Case Study: A Three-Helix-Face Minibinder on a DivIVA Domain-Containing Protein

Target, a DivIVA domain-containing protein from Nonomuraea: MNRFPRVMGMRSGYDPAEVDALIGRIESTLGRGARDVDPVTADDVRRATFRPKRGGYHETAVDFALEAFVVALETQARSPIRLAMTEPTGEMLREEWFEAQAARVERVAFRPGRMGTGYNEDEVDAFLDRIVATLRGTTEYAVTAKEVREARFSTVLLRSGYLISDVDAFLAGISDVLEQRVTSP
Starting binder, a 69-residue minibinder: SLSIFEIPFALYQAIQAGDAKEFDKYSKMLIAVSDEPEDTKRVLDRIQNPDLTKEEQKQLLIRLFASFL

A model of the two together, with the target as the first chain:
């Protein structure tokens, strides 16, 4: 019994056991399901990471649900449907979307590079931190989509690093997100 | 048949595809399972406002989804 669609073929998704465990903790915190002594905050959900697993849960479906759980946790004493019926400014909706993107960047996990080959983890992490600060509007030195597309990281030979293909694929998607922040439709 | 996790995601996918028939199909399903069907319908109608961007539609849908959780 799956909460979310599984990815097809040899593709990786989120580990269903880890996703289901987090959702169980969230449901307990919201007053549903089994009781748990380890409550979950909205920030915990934003920061959650999941191991990749072949045939795991569809990542976008899980991410979409987690965004809704964050809203539920932040509005427990308020009706989320009444908030959805208000007419917030487009700026307010955009800021919530960019916060969700920032949370996705904080949640990202990259597989280790094989044979001691991969991007320098410290360099990638520092760049991701700049992206998060850019998406949250907490930096004077925002990262542009061009900088993301042109980003270069040193490789490491004598220790593990992040798998290059995972980092490159993720950053390609993030450049599109940053384009949307500068260009308002 | 479809779970509370599947219906809102299907609505999201319909928004991304610009597929009004799929959106209407899953809207009816969501209303049918809602404790607040008239309010749910009002939010779904607001989501289809042509002045909204796809991202604005997504954010309203996320708020609506949260109300089922």
């Amino acid at each position: 019994m799956n909460r979310f669609p599984r990815v097809m073929g040899m593709r990786s998704g989120y580990d269903p056991a880890e996703v289901d465990a987090l959702i169980g903790r969230i449901e307990s915190t919201l007053g549903r399901g089994a009781r748990d002594v380890d409550p979950v905050t909205a920030d915990d959900v934003r920061r959650a990471t999941f191991r990749p697993k072949r045939g795991g849960y569809h990542e976008t479906a899980v991410d979409f649900a987690l965004e809704a759980f964050v809203v539920a946790l932040e509005t427990q004493a308020r009706s989320p449907i009444r908030l959805a019926m208000t007419e917030p400014t487009g700026e307010m909706l955009r800021e919530e979307w960019f916060e969700a993107q920032a949370a996705r960047v904080e949640r990202v996990a990259f597989r280790p590079g094989r044979m001691g080959t991969g991007y320098n983890e410290d360099e990638v992490d520092a760049f991701l931190d700049r992206i998060v600060a850019t998406l949250r509007g907490t930096t004077e030195y925002a990262v542009t989509a061009k900088e993301v597309r042109e980003a270069r990281f040193s490789t490491v030979l004598l220790r593990s690093g992040y798998l290059i293909s995972d980092v490159d694929a993720f950053l390609a998607g993030i450049s599109d997100v940053l384009e949307q922040r500068v260009t308002s439709p | 048949s479809l779970s509370i996790f599947e219906i809102p995601f299907a609505l999201y996918q319909a928004i991304q595809a610009g597929d009004a028939k799929e959106f209407d199909k899953y809207s009816k399903m969501l209303i049918a399972v809602s404790d607040e069907p008239e309010d749910t319908k009002r939010v779904l109608d607001r989501i289809q406002n042509p002045d909204l961007t796809k991202e604005e539609q997504k954010q309203l849908l996320i708020r609506l989804f949260a109300s089922f959780l």

DivIVA proteins are best known for helping to organize growth and division at bacterial cell poles. The structures and outcomes below are all computed predictions of binding; none has been measured.

In the starting model, binder helices 1 and 4 lie against a largely nonpolar stretch of the target. Binder F5 and F9 reach target residues R3, F4, H58, T60, A61, F64 and F69, while binder I62 and F65 cover target F64, A65, E67 and A68. Binder K58 forms a salt bridge with target E67, and the backbone of binder L69 hydrogen-bonds to target R32. Farther off, binder helix 3 and part of helix 4 touch a second region around target I81, A84, M85 and W97. Each candidate below is built on the incumbent, the best design so far.

1. The first candidate carries I62W, R63T, A66I and L69Y, all at the end of the binder. It scores far below the incumbent, which stands. Before the change, I62 packs on target F64, E67 and A68; R63 pairs with target E96; A66 fits against target A68, V71, A72 and P80; and L69 rests on target A68 and F69. The new model is too uncertain for contacts to be read. Bulkier side chains at 62, 66 and 69 may crowd a surface that the smaller ones fit, though the four replacements cannot be separated.

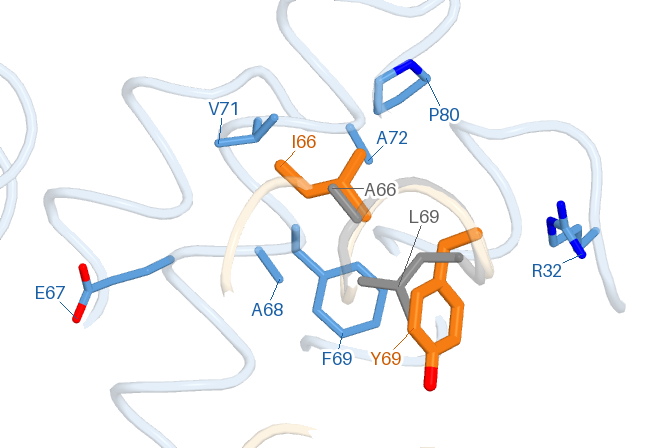
L69Y and A66I near target residues R32, E67, A68, F69, V71, A72 and P80, with the old side chains gray, the new ones orange and the target's residues blue. Throughout, dashed lines are the polar contacts of just the one model drawn; the text counts only contacts that most of the models share.

2. This candidate makes four replacements in helix 4: E55T, L60M, L61K and F65T. It too scores far below the incumbent, and none is kept. Originally E55 packs on target W97, L60 only grazes target A84, L61 packs on target F64, and F65 covers target F64, A65 and A68. No dependable pose replaces that arrangement. A plausible reason is that L61K and F65T put charge and polarity where nonpolar side chains had met target F64, but the group does not show which change matters most.

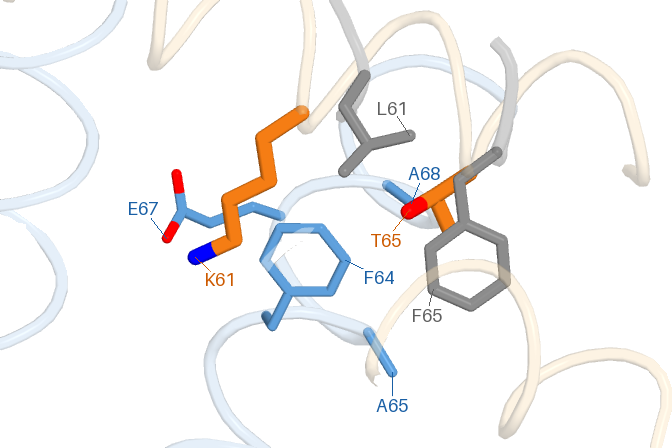
L61K and F65T beside target residues F64, A65, E67 and A68.

3. Here a single replacement, V43I, lengthens a nonpolar side chain in helix 3. The candidate scores above the incumbent and takes its place, so I43 is carried forward. Oddly, it does so while giving up contacts: V43 had packed on target A84 and M85, whereas I43 has no lasting target contact. The whole pose shifts, and binder D39 loses target I81 while R46 loses its hydrogen bond to the backbone of target A84. The contacts do not explain the gain.

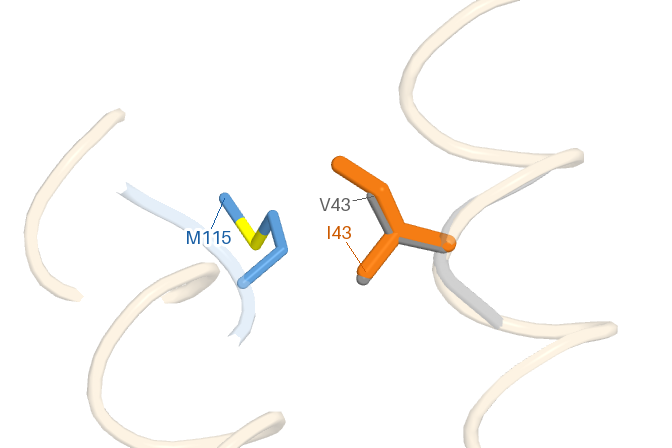
V43I, with target residue M115 drawn.

4. R46E, Q59F and S67E are combined on the I43 design. The result scores level with the incumbent, so none is adopted. Contacts do increase. R46 and S67 had no lasting partners and Q59 only brushed target E67; now E46 packs on target M85, F59 packs on target L93, and the new glutamate at binder position 67 hydrogen-bonds to target S79, packs on target I81 and forms a salt bridge with target R82. With the pose moved, binder E6, L60 and R63 also gain target P5, I81 and V71. Evidently, extra contacts need not raise the predicted score.

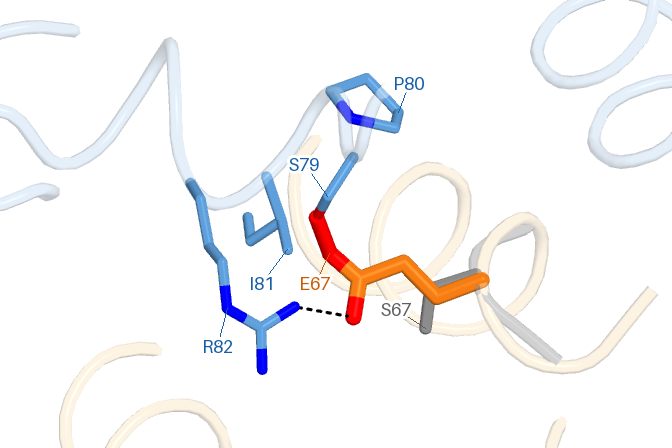
S67E near target residues S79, P80, I81 and R82.

5. P8F in helix 1 joins L60I and S67E in helix 4. This candidate scores above the incumbent, and all three replacements are carried forward. None makes a strong new contact: residue 8 lightly touches target F64 both as proline and as phenylalanine, while residues 60 and 67 have no lasting target contact before or after. The pose shifts, however, letting binder F5 reach target A65 and binder K58 pack on target F64. Those gains may contribute, but they cannot be assigned to any one replacement.

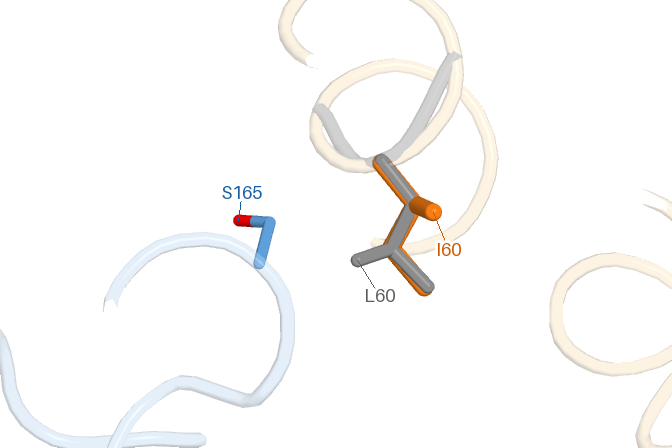
L60I, with target residue S165 drawn.

6. F8A, L52S, K58D and I60H are tried together. The candidate scores below the incumbent, which remains in place. Position 8 keeps its light touch on target F64, and positions 52 and 60 have no lasting contact in either model. The clear loss is at 58, where lysine had packed on target F64 and formed a salt bridge with target E67; aspartate does neither. Two negative charges would be expected to repel, a likely contribution to the drop. Binder Y12 gains target T60, without rescuing the score.

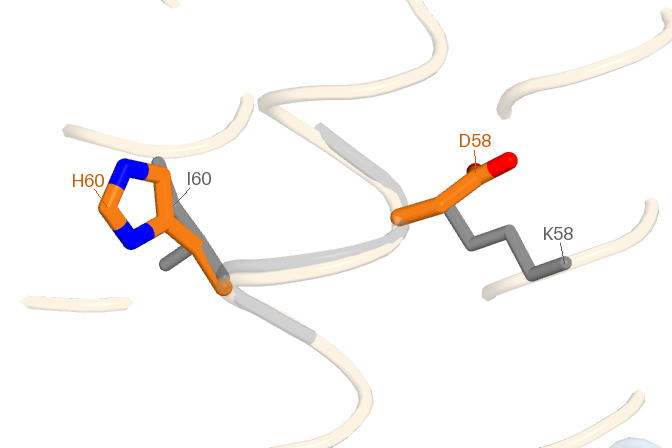
K58D and I60H, with no target residue close enough to be drawn.

7. Four replacements spread across the binder make up this candidate: S3N, F8Y, R46G and I62F. It scores far below the incumbent, so all are dropped. In the incumbent, S3 and F8 lightly touch target R3 and F64, R46 has no lasting partner, and I62 packs on target F64, E67 and A68. The new model offers no trustworthy pose for comparison. I62F disturbs the most substantial of these contacts, and its larger aromatic ring may fit poorly, but the grouping leaves that unproven.

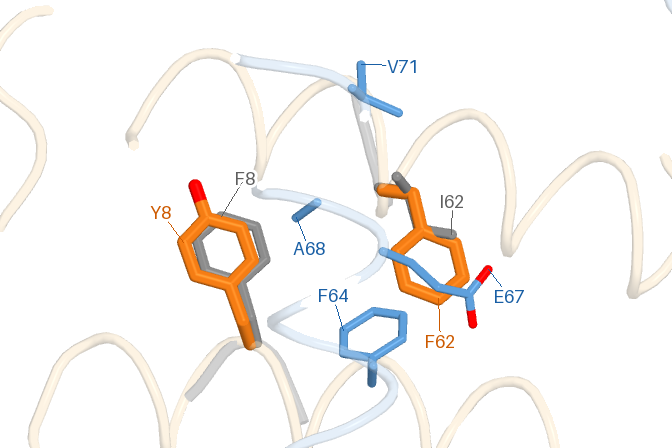
F8Y and I62F near target residues F64, E67, A68 and V71.

8. F9V tests one helix 1 position by itself. The candidate scores below the incumbent, and F9 is retained. Phenylalanine packs on target H58, T60 and A61; valine keeps A61, loses H58 and T60, and picks up target P5 as the pose shifts. Because this is the only replacement, the drop belongs to it. The smaller, non-aromatic side chain probably covers less of this surface.

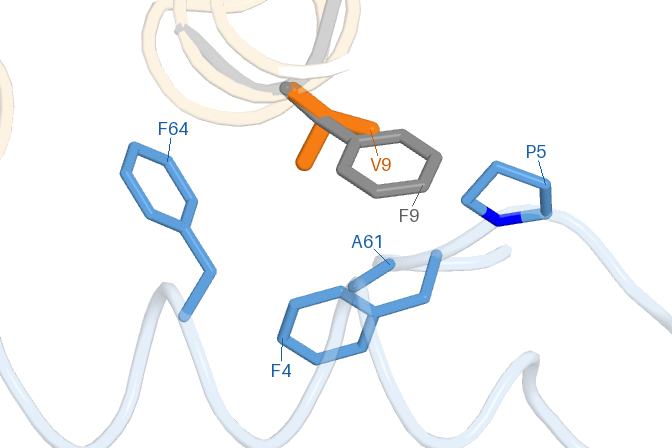
F9V beside target residues F4, P5, A61 and F64.

9. L11I and Y12H in helix 1 are combined with K41S in helix 3 and E56Q in helix 4. The candidate scores above the incumbent, and all four replacements are carried forward. Only position 12 has a firm contact, and it survives: histidine packs on target F64 as tyrosine did. Positions 11 and 41 have no lasting target contact before or after, while E56 gives up a light touch on target M115 on becoming glutamine. Nothing in these contacts accounts for the improvement.

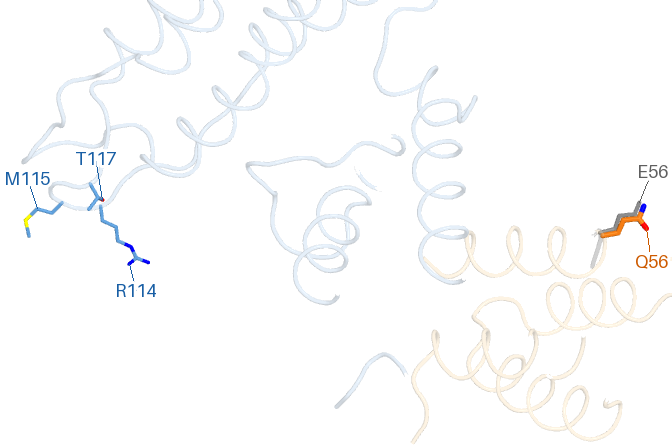
E56Q near target residues R114, M115 and T117.

10. This candidate joins E6D in helix 1 to R63Y, F65I and F68L in helix 4. It scores far below the incumbent, and the earlier residues stay. F65 had packed on target F64, A65 and A68; isoleucine keeps F64 and A68 but loses A65. D6 retains light touches on target R3, F4 and P5 but not N2, Y63 loses a faint contact with target V71, and L68 gains one with target R32. Losing the aromatic ring at 65 may be part of the cause, though these modest contact changes hardly explain so large a fall.

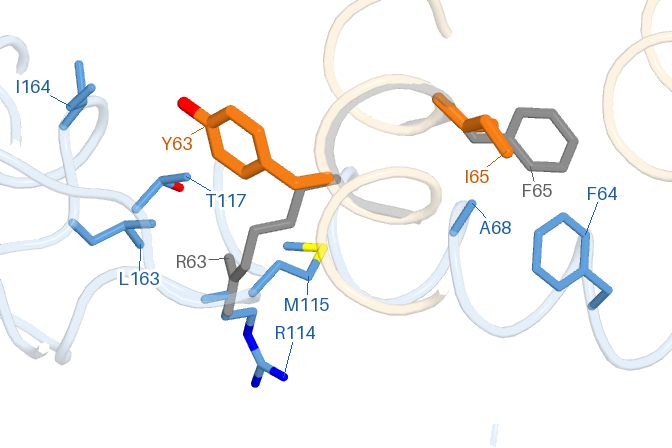
R63Y and F65I, with target residues F64, A68, R114, M115, T117, L163 and I164 drawn.

11. S1N, E6D and F65M are placed on the incumbent together. The candidate scores below it, and none is kept. M65 still packs on target F64, A65 and A68, so the loss of contact lies elsewhere. D6 no longer makes E6's light touches on target N2, R3, F4 and P5, while N1, like S1, has no lasting contact. As the pose shifts, binder S3 loses its hydrogen bond to the backbone of target R3, F5 loses packing on R3, and F9 loses target H58. This weakening at the start of the binder may underlie the result, but its trigger is not isolated.

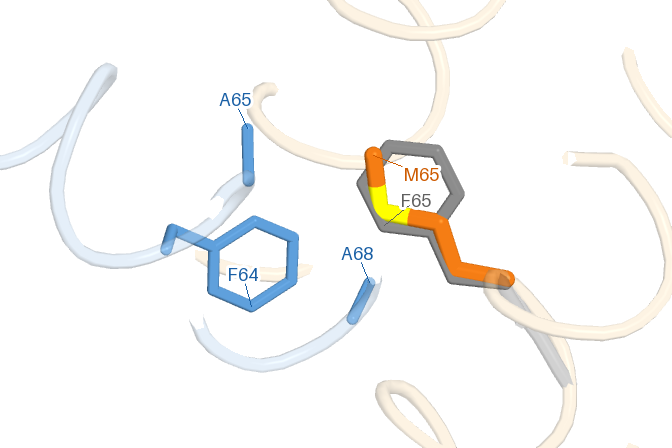
F65M beside target residues F64, A65 and A68.

12. D39E and R46E in helix 3 are paired with F68M in helix 4. The candidate scores about even with the incumbent, which is not replaced. E39 gains a light touch on target R114 and M68 one on target R32, while position 46 has no lasting contact as arginine or as glutamate. The pose moves, and binder S3 now packs on target R3. The small changes in contact fit the small effect.

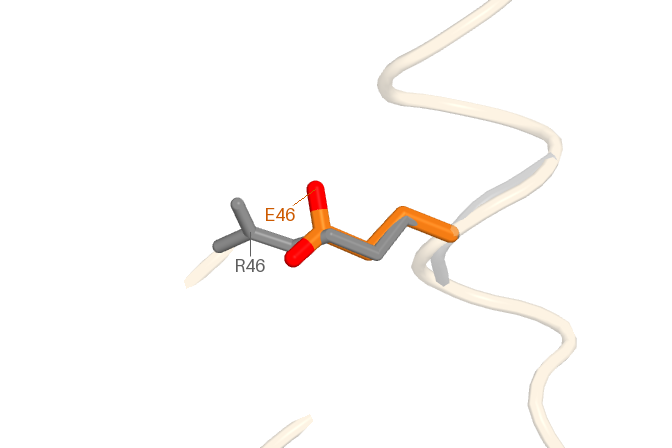
R46E, with no target residue close enough to be drawn.

13. E6D and F65M return, this time with I62F. The candidate scores far below the incumbent, and all three are set aside. The incumbent's E6 lightly touches target N2, R3, F4 and P5, while I62 and F65 together cover target F64, A65, E67 and A68; the new model gives no pose firm enough to compare. Candidate 11 carried E6D and F65M with S1N and fell less sharply. That comparison suggests that I62F adds harm, perhaps through its size, without isolating it.

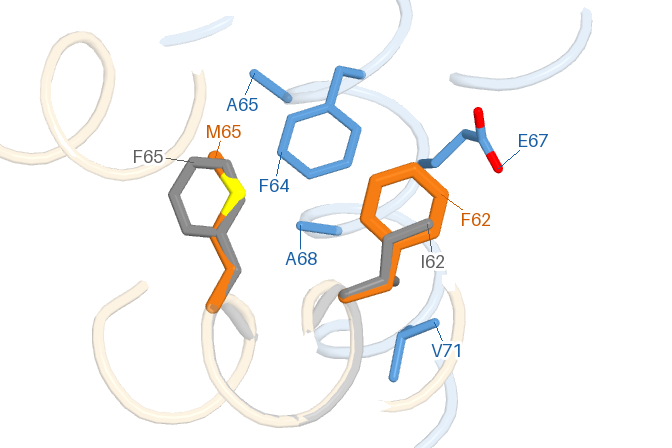
I62F and F65M near target residues F64, A65, E67, A68 and V71.

14. R46E stands alone here, reversing the charge at one helix 3 position. The candidate scores much the same as the incumbent, so R46 stays. Neither side chain has a lasting target contact. In a shifted pose, binder S3 packs on target R3 and I62 gains target V71, but these additions bring no clear benefit. With no partner to lose, a charge reversal at 46 would be expected to matter little.

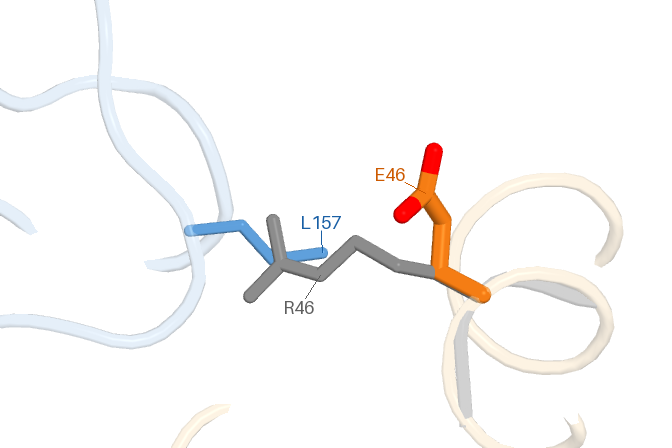
R46E, with target residue L157 drawn.

15. S3N near the start of the binder is joined by Q56E and Q57K in helix 4. The candidate scores on a par with the incumbent, and none is adopted. The side chain of S3 hydrogen-bonds to the backbone of target R3; that of N3 does the same with target N2 and R3. Positions 56 and 57 have no lasting target contact in either form. Asparagine is also polar, which probably helps it stand in for serine.

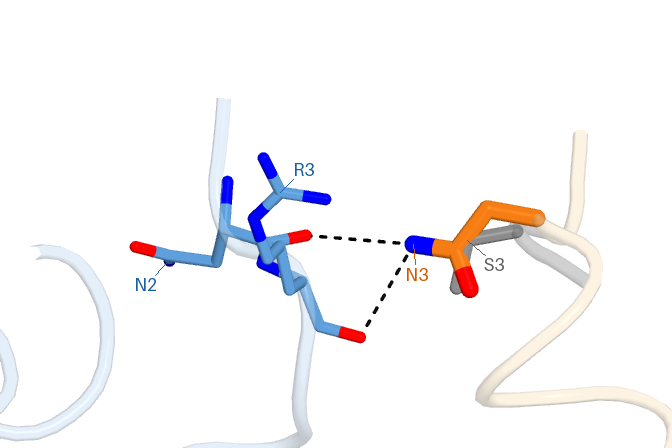
S3N beside target residues N2 and R3.

16. F5N, F9N, L61I and I62R alter both main binding helices. The candidate scores far below the incumbent and is not kept. In the incumbent, F5 packs on target R3, F4, A65 and F69; F9 on H58, T60, A61 and F64; L61 on F64; and I62 on F64, E67 and A68. No reliable pose remains to show what survives. Three of the replacements put polar or charged groups in place of nonpolar ones, a likely source of trouble, though their shares cannot be divided.

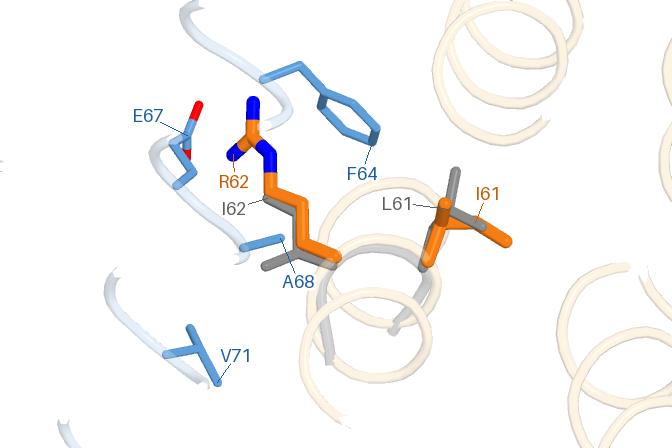
L61I and I62R near target residues F64, E67, A68 and V71.

17. Q16K, F65Q and L69I form this candidate. It scores far below the incumbent, which stands. Q16 and K16 have no lasting target contact. I69 preserves both the backbone hydrogen bond to target R32 and the packing on target A68 and F69. At 65, however, phenylalanine's contacts with target F64 and A65 disappear, leaving glutamine only A68. A polar side chain in this nonpolar setting is the likeliest explanation, even though binder S3 gains packing on target R3.

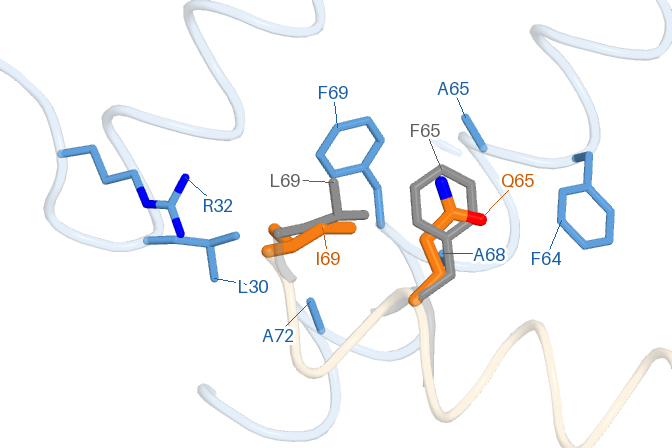
F65Q and L69I near target residues L30, R32, F64, A65, A68, F69 and A72.

18. S3L is made alone. The candidate scores below the incumbent, and serine remains. Leucine packs on target R3 but loses the side-chain hydrogen bond to that residue's backbone; in the shifted pose, binder F5 also loses target A65. Leucine's side chain cannot hydrogen-bond, which probably accounts for at least part of the decline.

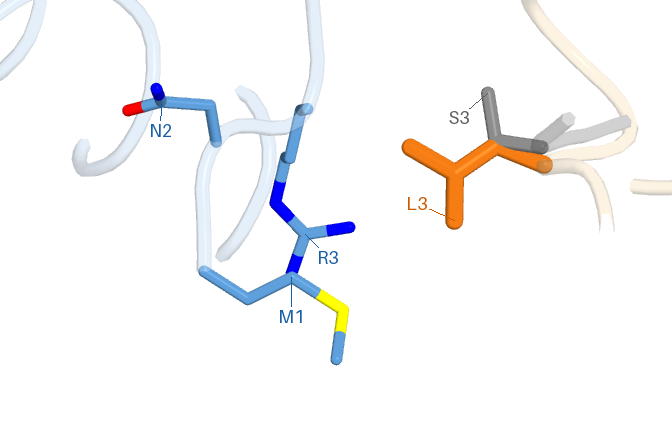
S3L beside target residues M1, N2 and R3.

The overall best is the design from candidate 9, which carries V43I, P8F, L60I, S67E, L11I, Y12H, K41S and E56Q and scores far above the starting binder: SLSIFEIFFAIHQAIQAGDAKEFDKYSKMLIAVSDEPEDTSRILDRIQNPDLTKEQQKQILIRLFAEFL

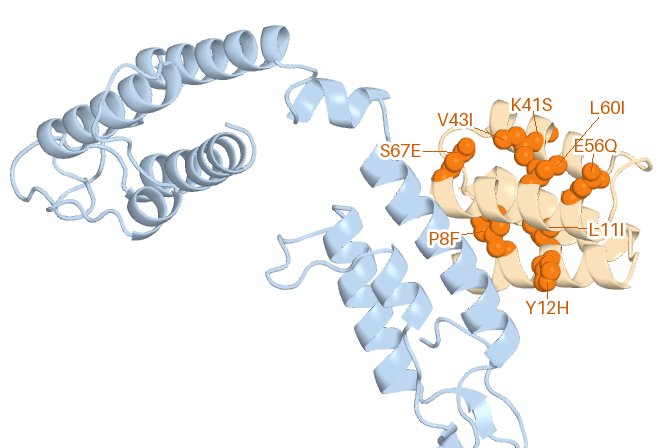
The whole final complex, with the target pale blue, the binder pale orange and the side chains that differ from the start shown as orange spheres.

What this target wants, as far as the predictions show, is a nonpolar binder face with a few well-placed polar contacts. They favor phenylalanine at 9, where valine alone lowers the score, and at 5, where the evidence comes only from a group. Phenylalanine is also favored at 65: threonine, isoleucine, methionine and glutamine all appear in lower-scoring candidates, though never alone. Isoleucine suits 62 better than the tryptophan, phenylalanine or arginine groups did, and leucine at 61 and alanine at 66 are sensible to keep, with the same caution.

Around this face, lysine at 58 can pair with target E67, so a negative charge there is best avoided. Position 3 favors a small polar side chain that hydrogen-bonds to the target's backbone: serine works, asparagine held level in one group, and leucine alone did worse. Leucine at 69 supports packing and a backbone hydrogen bond; isoleucine keeps both contacts, but its own effect is unresolved. Histidine or tyrosine at 12 can pack on target F64.

Position 46 tolerates a charge reversal. The replacements that raised the score mostly lie outside the firm contacts, and why they help remains open. The predictions therefore favor protecting the nonpolar face first, then testing changes around it singly, without treating a longer list of contacts as proof of a better binder.